The target is a putative beta-D-galactosidase from Eubacteriales, possibly just one domain of it.

Target sequence: MIFDKAQNMAQYYEGAPLLEKCAEFIRIFEAQNLPDGAYEIDGERVFANIQSYRTGPQTPESRFEAHKKYIDVQYIVSGIEKIRWAKLGDLTQVEERYSKGQDIAFYTGDSRFDFVLTKGTFLMLYPQDAHMPGISDEKDVNVRKIVFKIAANG

Starting minibinder: MNFDLEPIESFYYTDSDGNKRLVAFYSNTITAEELKEILAGRRLSLEELREFLDSLPNVRFFIYKVRQ

This is the structural model for those sequences.
Amino acid sequence: MIFDKAQNMAQYYEGAPLLEKCAEFIRIFEAQNLPDGAYEIDGERVFANIQSYRTGPQTPESRFEAHKKYIDVQYIVSGIEKIRWAKLGDLTQVEERYSKGQDIAFYTGDSRFDFVLTKGTFLMLYPQDAHMPGISDEKDVNVRKIVFKIAANG
Amino acid sequence: MNFDLEPIESFYYTDSDGNKRLVAFYSNTITAEELKEILAGRRLSLEELREFLDSLPNVRFFIYKVRQ
Repeated sequence: MIFDKAQNMAQYYEGAPLLEKCAEFIRIFEAQNLPDGAYEIDGERVFANIQSYRTGPQTPESRFEAHKKYIDVQYIVSGIEKIRWAKLGDLTQVEERYSKGQDIAFYTGDSRFDFVLTKGTFLMLYPQDAHMPGISDEKDVNVRKIVFKIAANG
Repeated sequence: MNFDLEPIESFYYTDSDGNKRLVAFYSNTITAEELKEILAGRRLSLEELREFLDSLPNVRFFIYKVRQ
């Protein structure tokens, strides 16, 4: 995983060239205040979901998730979000949806580390990086974020 | 040329396959309104739209698809 400010995103282009397309989209999003929704940036190789929701405490129903086909790049537009992280191999799978054509599986286990994302920060999550999004840091707040998907084998 | 110093403009365009495109560009010599007028009544494919926009001097374009 990579956790940094979006202004430093170019430092990672050599290892992840498609990340530059995410940085370009962020500049356009901020200049035009694009509405929430789904955008294709480079066909199925790179796409984005602009979404808004309210954070909440972890509950017994909370799950780690992971993806096989895509790398996540989660960029916070506004608000504060805690994302719990664990190494996928340290967790127990409780559901998979790959057989249904969805790029997601769900896991239980202990968090290894908690990332607190604020405005203008991003978290890059590879297939081995399990994560639990939407968690409150100190209090429930409204979050607006962009979730980019980058093809893992691209 | 440093396009980051120019205003960003955008407009929506429906391509020949019926896909809704967001066309964004750094504004220099042409406006979104002018481009919309030039493209009005045309039903370009994505590739034809790219070719047209690439033919414009000193303007950098980005084309996205808005999913329905």

All structures here were computed rather than measured, so every effect on binding is a prediction.

The first mutant was I63M, on the binder's third strand, where the isoleucine only grazed the target's I41. Predicted binding was essentially unchanged. Methionine brushed the target's E40 and I41, probably too lightly to matter, and the starting design remained the parent sequence.

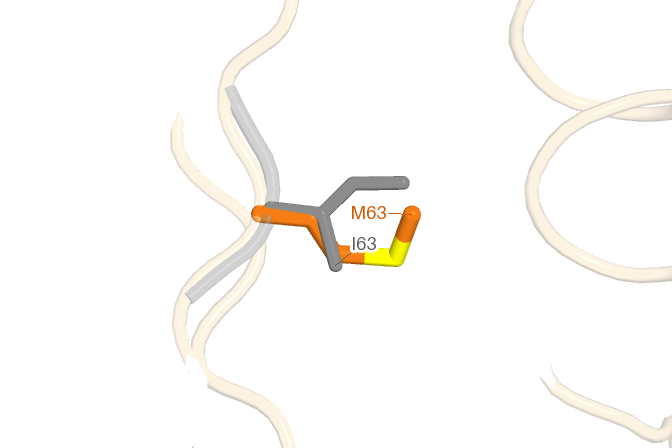
Close-up of I63M with the old side chain gray and the new one orange; target residues, blue in these views, are too distant to appear here. Throughout, dashed lines are the polar contacts of just the one model drawn; only those that persist from model to model count as bonds in the text.

I8W changed a first-strand isoleucine that rested against I28, A31 and Q32 on a target helix and made a backbone hydrogen bond to Q32. The modelled interaction got much weaker, with no reliable binding pose. The indole ring may have been too bulky to lie against that helix.

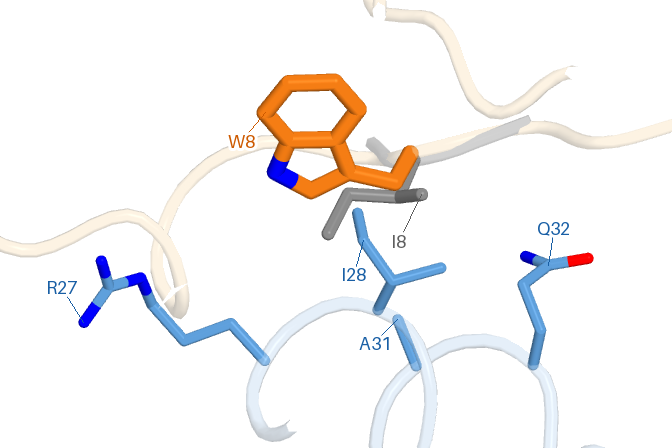
I8W with target residues R27, I28, A31 and Q32.

Y64R replaced a third-strand tyrosine nestled against the target's F25, I28 and I41. This was predicted to impair binding severely, and the binder had no dependable placement. Trading an aromatic ring for a charge probably suited this hydrophobic patch poorly.

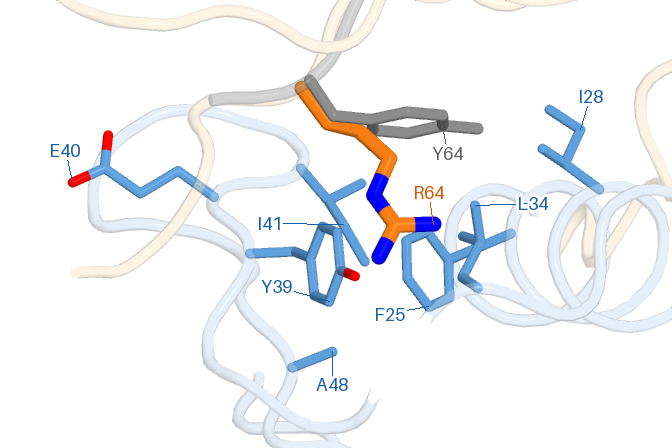
Y64R overlaid on the parent's pose, near target F25, I28, Y39 and I41.

Y64K/K65M changed that tyrosine together with the neighboring lysine, which held the target's E40 through a salt bridge and a backbone hydrogen bond. Again the modelled interaction weakened sharply, leaving no credible pose. A charge at 64 was a likely problem, as with arginine, though removing the lysine could have contributed.

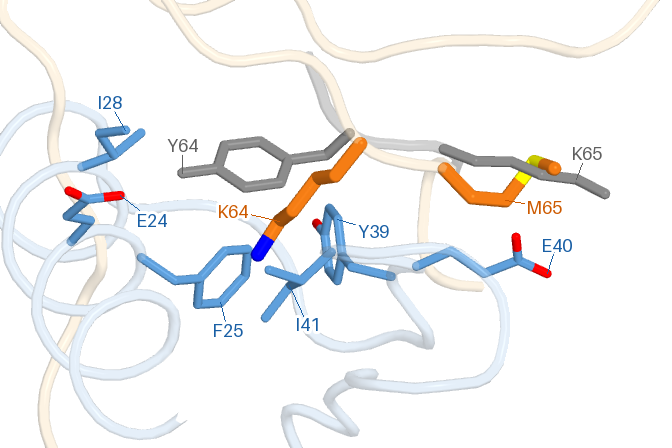
Y64K/K65M overlaid on the parent's pose, near target F25, I28, E40 and I41.

I8T/S10R altered two first-strand residues: the isoleucine against the target helix, and a serine hydrogen-bonded to the target's Q32. Predicted binding fell steeply, and no pose was convincing. Threonine offers less hydrophobic surface and arginine might crowd Q32, but their effects could not be separated.

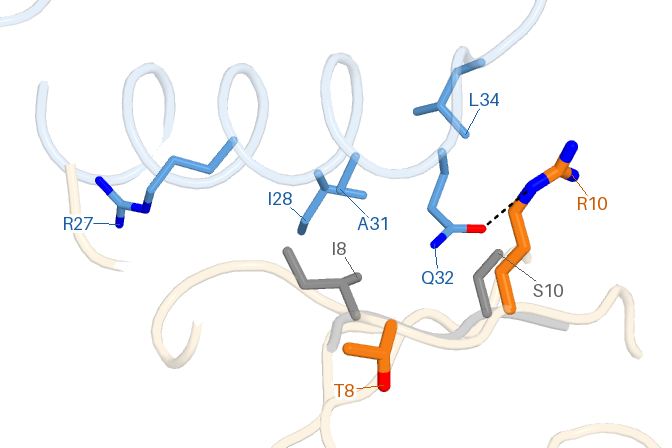
I8T/S10R with target R27, I28, A31, Q32 and L34.

In A24Y/R67V, the binder's second-strand alanine had touched the target's I28. Its arginine, near the C-terminus, had formed a salt bridge with the target's E40 and a backbone hydrogen bond with A38. The pair was predicted to impair binding badly, and the complex had no trustworthy arrangement. Tyrosine may not have fitted the alanine's space, and valine cannot form a salt bridge.

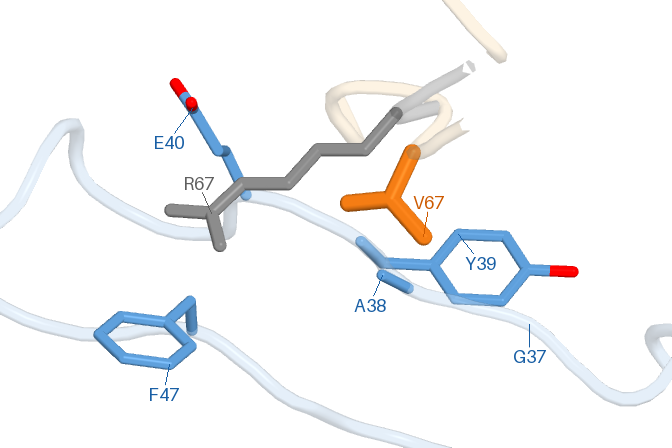
R67V overlaid on the parent's pose, near target A38, Y39, E40 and F47.

F62N replaced a third-strand phenylalanine lying against the target's E24 and I28. The modelled interaction got stronger. Asparagine still touched I28 and added a hydrogen bond to E24, suggesting that this acidic spot preferred a polar partner. Elsewhere, binder L22 reached target Y39 and binder Y26 reached target E24, while binder I8 lost contact with I28. This mutant became the parent sequence.

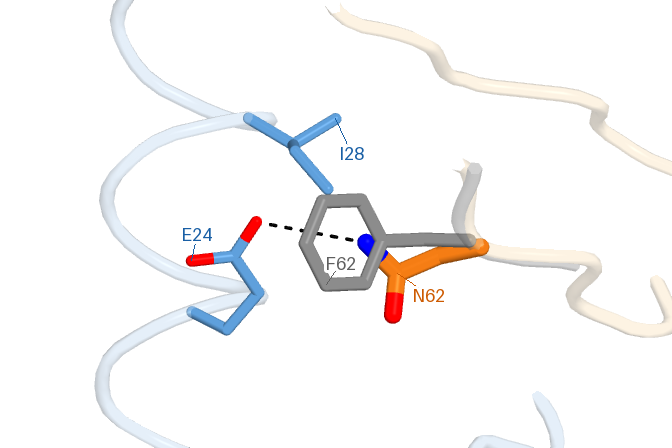
F62N with target E24 and I28.

L22W/R67I changed a second-strand leucine resting on the target's L34 and Y39, plus the arginine paired with E40. The modelled interaction became far weaker. The binder shifted, putting the tryptophan against target F47 and the isoleucine against Y39. Extra bulk at 22, the missing salt bridge at 67, or both could have displaced it.

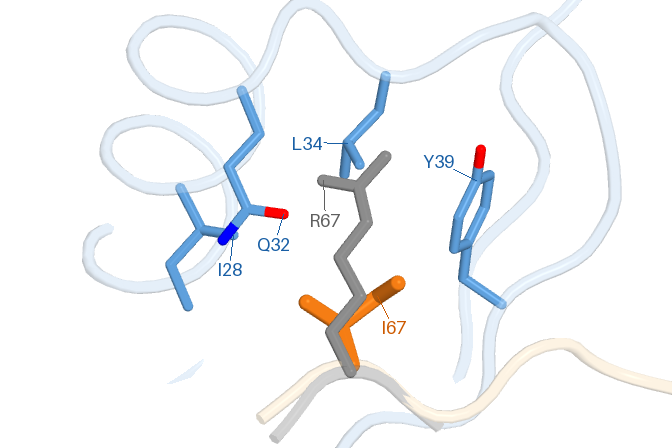
R67I with the old binder overlaid on the new pose, near target I28, Q32, L34 and Y39.

E6Y/N62H combined an edit at a binder loop glutamate that had no lasting target contact with one at the asparagine bonded to the target's E24. Together they were predicted to improve binding. Histidine kept the hydrogen bond and lay against both E24 and I28, while the tyrosine made no consistent contact. A ring that can also hydrogen-bond is a plausible explanation, although neither edit was tested alone. Both entered the parent sequence.

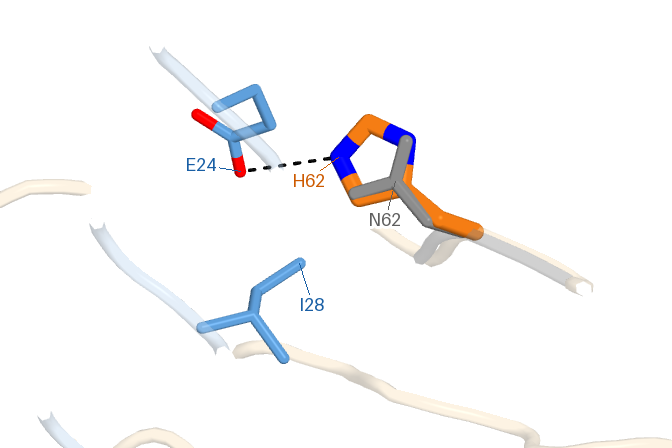
N62H with target E24 and I28.

D54S changed an aspartate in the binder's second helix that had no stable contact with the target. The modelled interaction stayed about the same. Serine made none either, as expected away from the interface, and the edit was not kept.

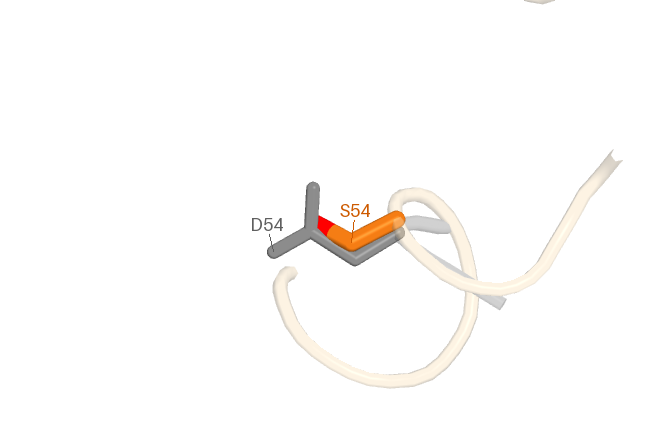
D54S, with no target residue near enough to be drawn.

D4W/I8H replaced a binder loop aspartate salt-bridged to the target's R27, along with I8, which now touched A31 and kept its backbone bond to Q32. Predicted binding dropped heavily, with no reliable pose. Losing the charge pair may have hurt, as may putting a polar ring in place of the aliphatic isoleucine.

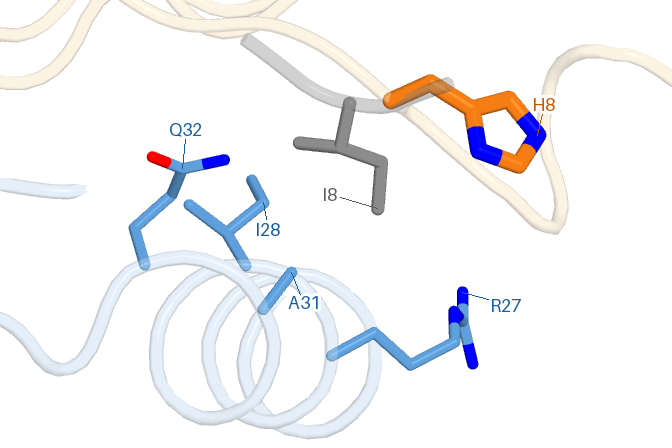
I8H with target R27, I28, A31 and Q32.

L22Q changed only the leucine lying on the target's L34 and Y39. It was predicted to impair binding greatly. Glutamine still touched L34 but no longer Y39, and binder R67 stopped packing against target E40. This patch seemed to need a hydrophobic side chain, and the earlier tryptophan mutant hinted that size mattered too.

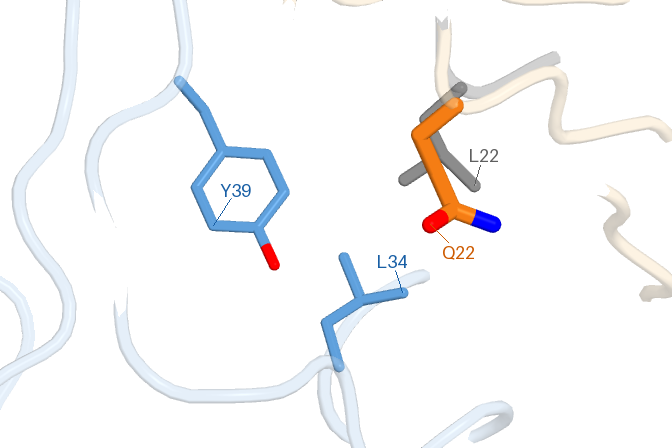
L22Q with target L34 and Y39.

Y12F removed the hydroxyl from a first-strand tyrosine that just skimmed the target's P35. Predicted binding hardly moved. Phenylalanine settled against P35, and binder I8 and R67 picked up contacts with target R27 and F47, respectively, but binder K65 lost its salt bridge to E40. These changes may have cancelled out, and the parent sequence was retained.

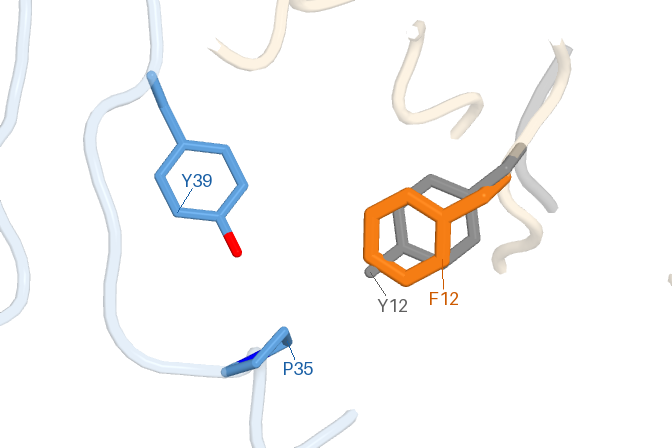
Y12F with target P35 and Y39.

Y12M/R60S changed the same tyrosine and a third-strand arginine that formed a salt bridge with the target's E24 while sitting near the like-charged R27. The modelled interaction got much weaker. Neither new residue held a contact, although binder I8 gained packing against target Q32. Losing the salt bridge may have outweighed any relief from repulsion, but the missing ring at 12 could also have counted.

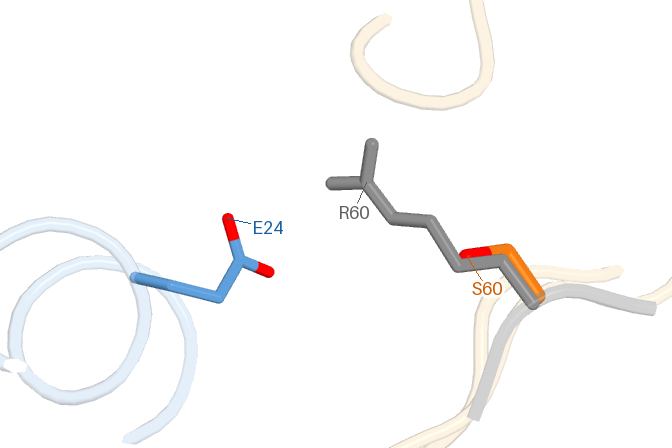
R60S with target E24.

M1R/Y12F paired an edit at the binder's N-terminal methionine, which had no persistent target contact, with another replacement of the tyrosine beside the target's P35. This combination was predicted to improve binding. Phenylalanine again rested on P35, binder K65 again lost its salt bridge, and the new arginine formed no lasting contact. Since Y12F alone had been neutral, M1R appeared to contribute, alone or in combination, but the contacts did not explain how. Both edits joined the parent sequence.

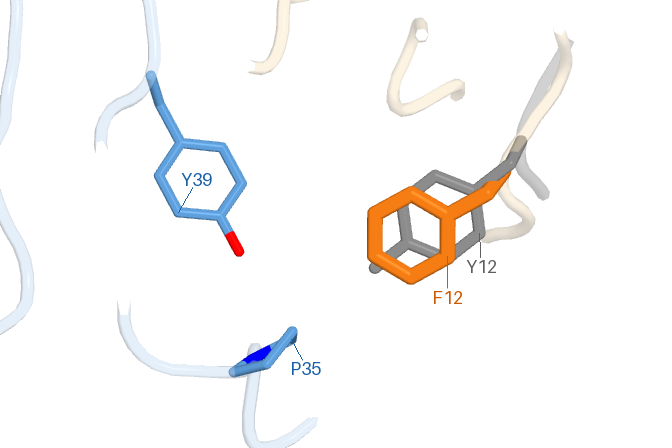
Y12F with target P35 and Y39.

E9D/A24R changed a first-strand glutamate that grazed the target's Q32 and the alanine against its I28. The modelled interaction weakened drastically, and no dependable pose emerged. A long, charged side chain at binder position 24 was a likely culprit, though E9D could not be ruled out.

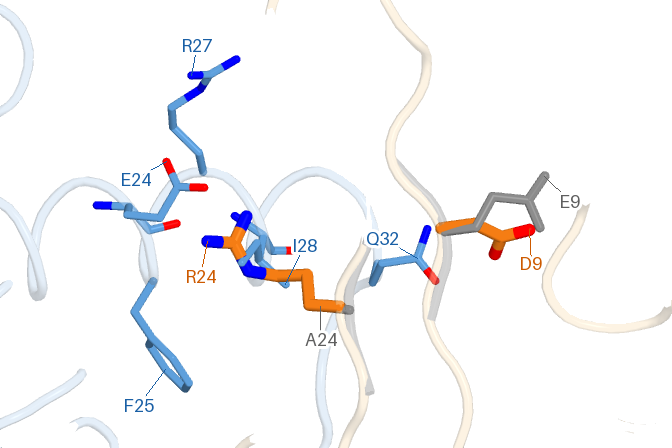
E9D/A24R overlaid on the parent's pose, near target E24, F25, R27, I28 and Q32.

A24S added just a hydroxyl to that alanine beside the target's I28. Even this was predicted to impair binding severely. Serine still touched I28, so no lost contact accounted for the drop. Burying a polar group against a hydrophobic side chain may have been costly, and with the tyrosine and arginine mutants this suggested a site for something small and nonpolar.

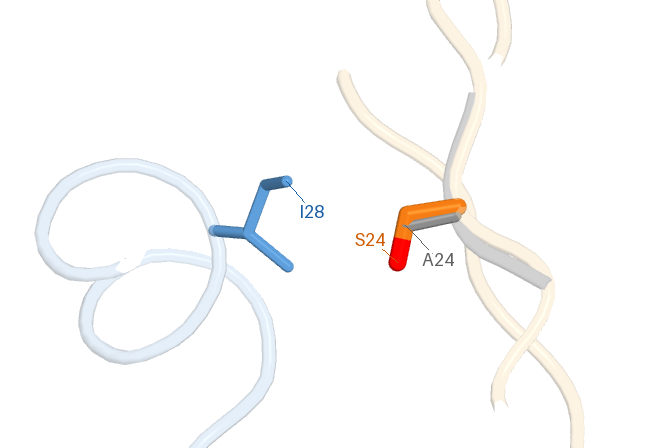
A24S with target I28.

The best design overall was therefore the M1R/Y12F mutant, which carried M1R/E6Y/Y12F/F62H relative to the start. Its modelled interaction was far stronger than the starting design's, with a confidently predicted interface.

Final sequence: RNFDLYPIESFFYTDSDGNKRLVAFYSNTITAEELKEILAGRRLSLEELREFLDSLPNVRFHIYKVRQ

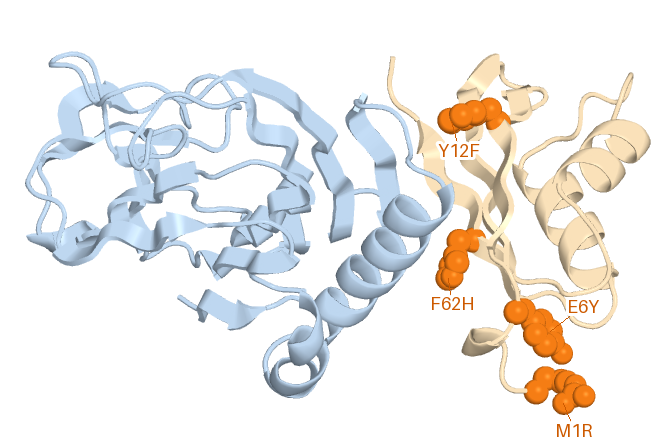
The whole final complex, with the target pale blue, the binder pale orange and the side chains changed from the start as orange spheres.

For this target, the predictions favor a binder sheet with a closely fitted hydrophobic center. That means binder Y64 against the target's F25, I28 and I41, a small nonpolar A24 against I28, an aliphatic I8 against I28 and A31, and L22 on L34 and Y39. At the edge, either aromatic residue tried at binder position 12 was tolerated beside target P35.

Around that center, the predictions favor polar partners. A hydrogen-bonding side chain at binder position 62 suited the target's E24, with histidine in the best design. Binder Y26 hydrogen-bonded to target E24 and R27, S10 to Q32, and the backbones of K65 and R67 to E40 and A38. Binder D4, R60 and R67 formed salt bridges with target R27, E24 and E40, respectively. These look worth keeping, although each was only changed alongside another edit, whereas K65's salt bridge appeared dispensable.

The predictions argue most clearly against a charge at binder position 64, a polar side chain at 22 or 24, and a bulky ring at 8.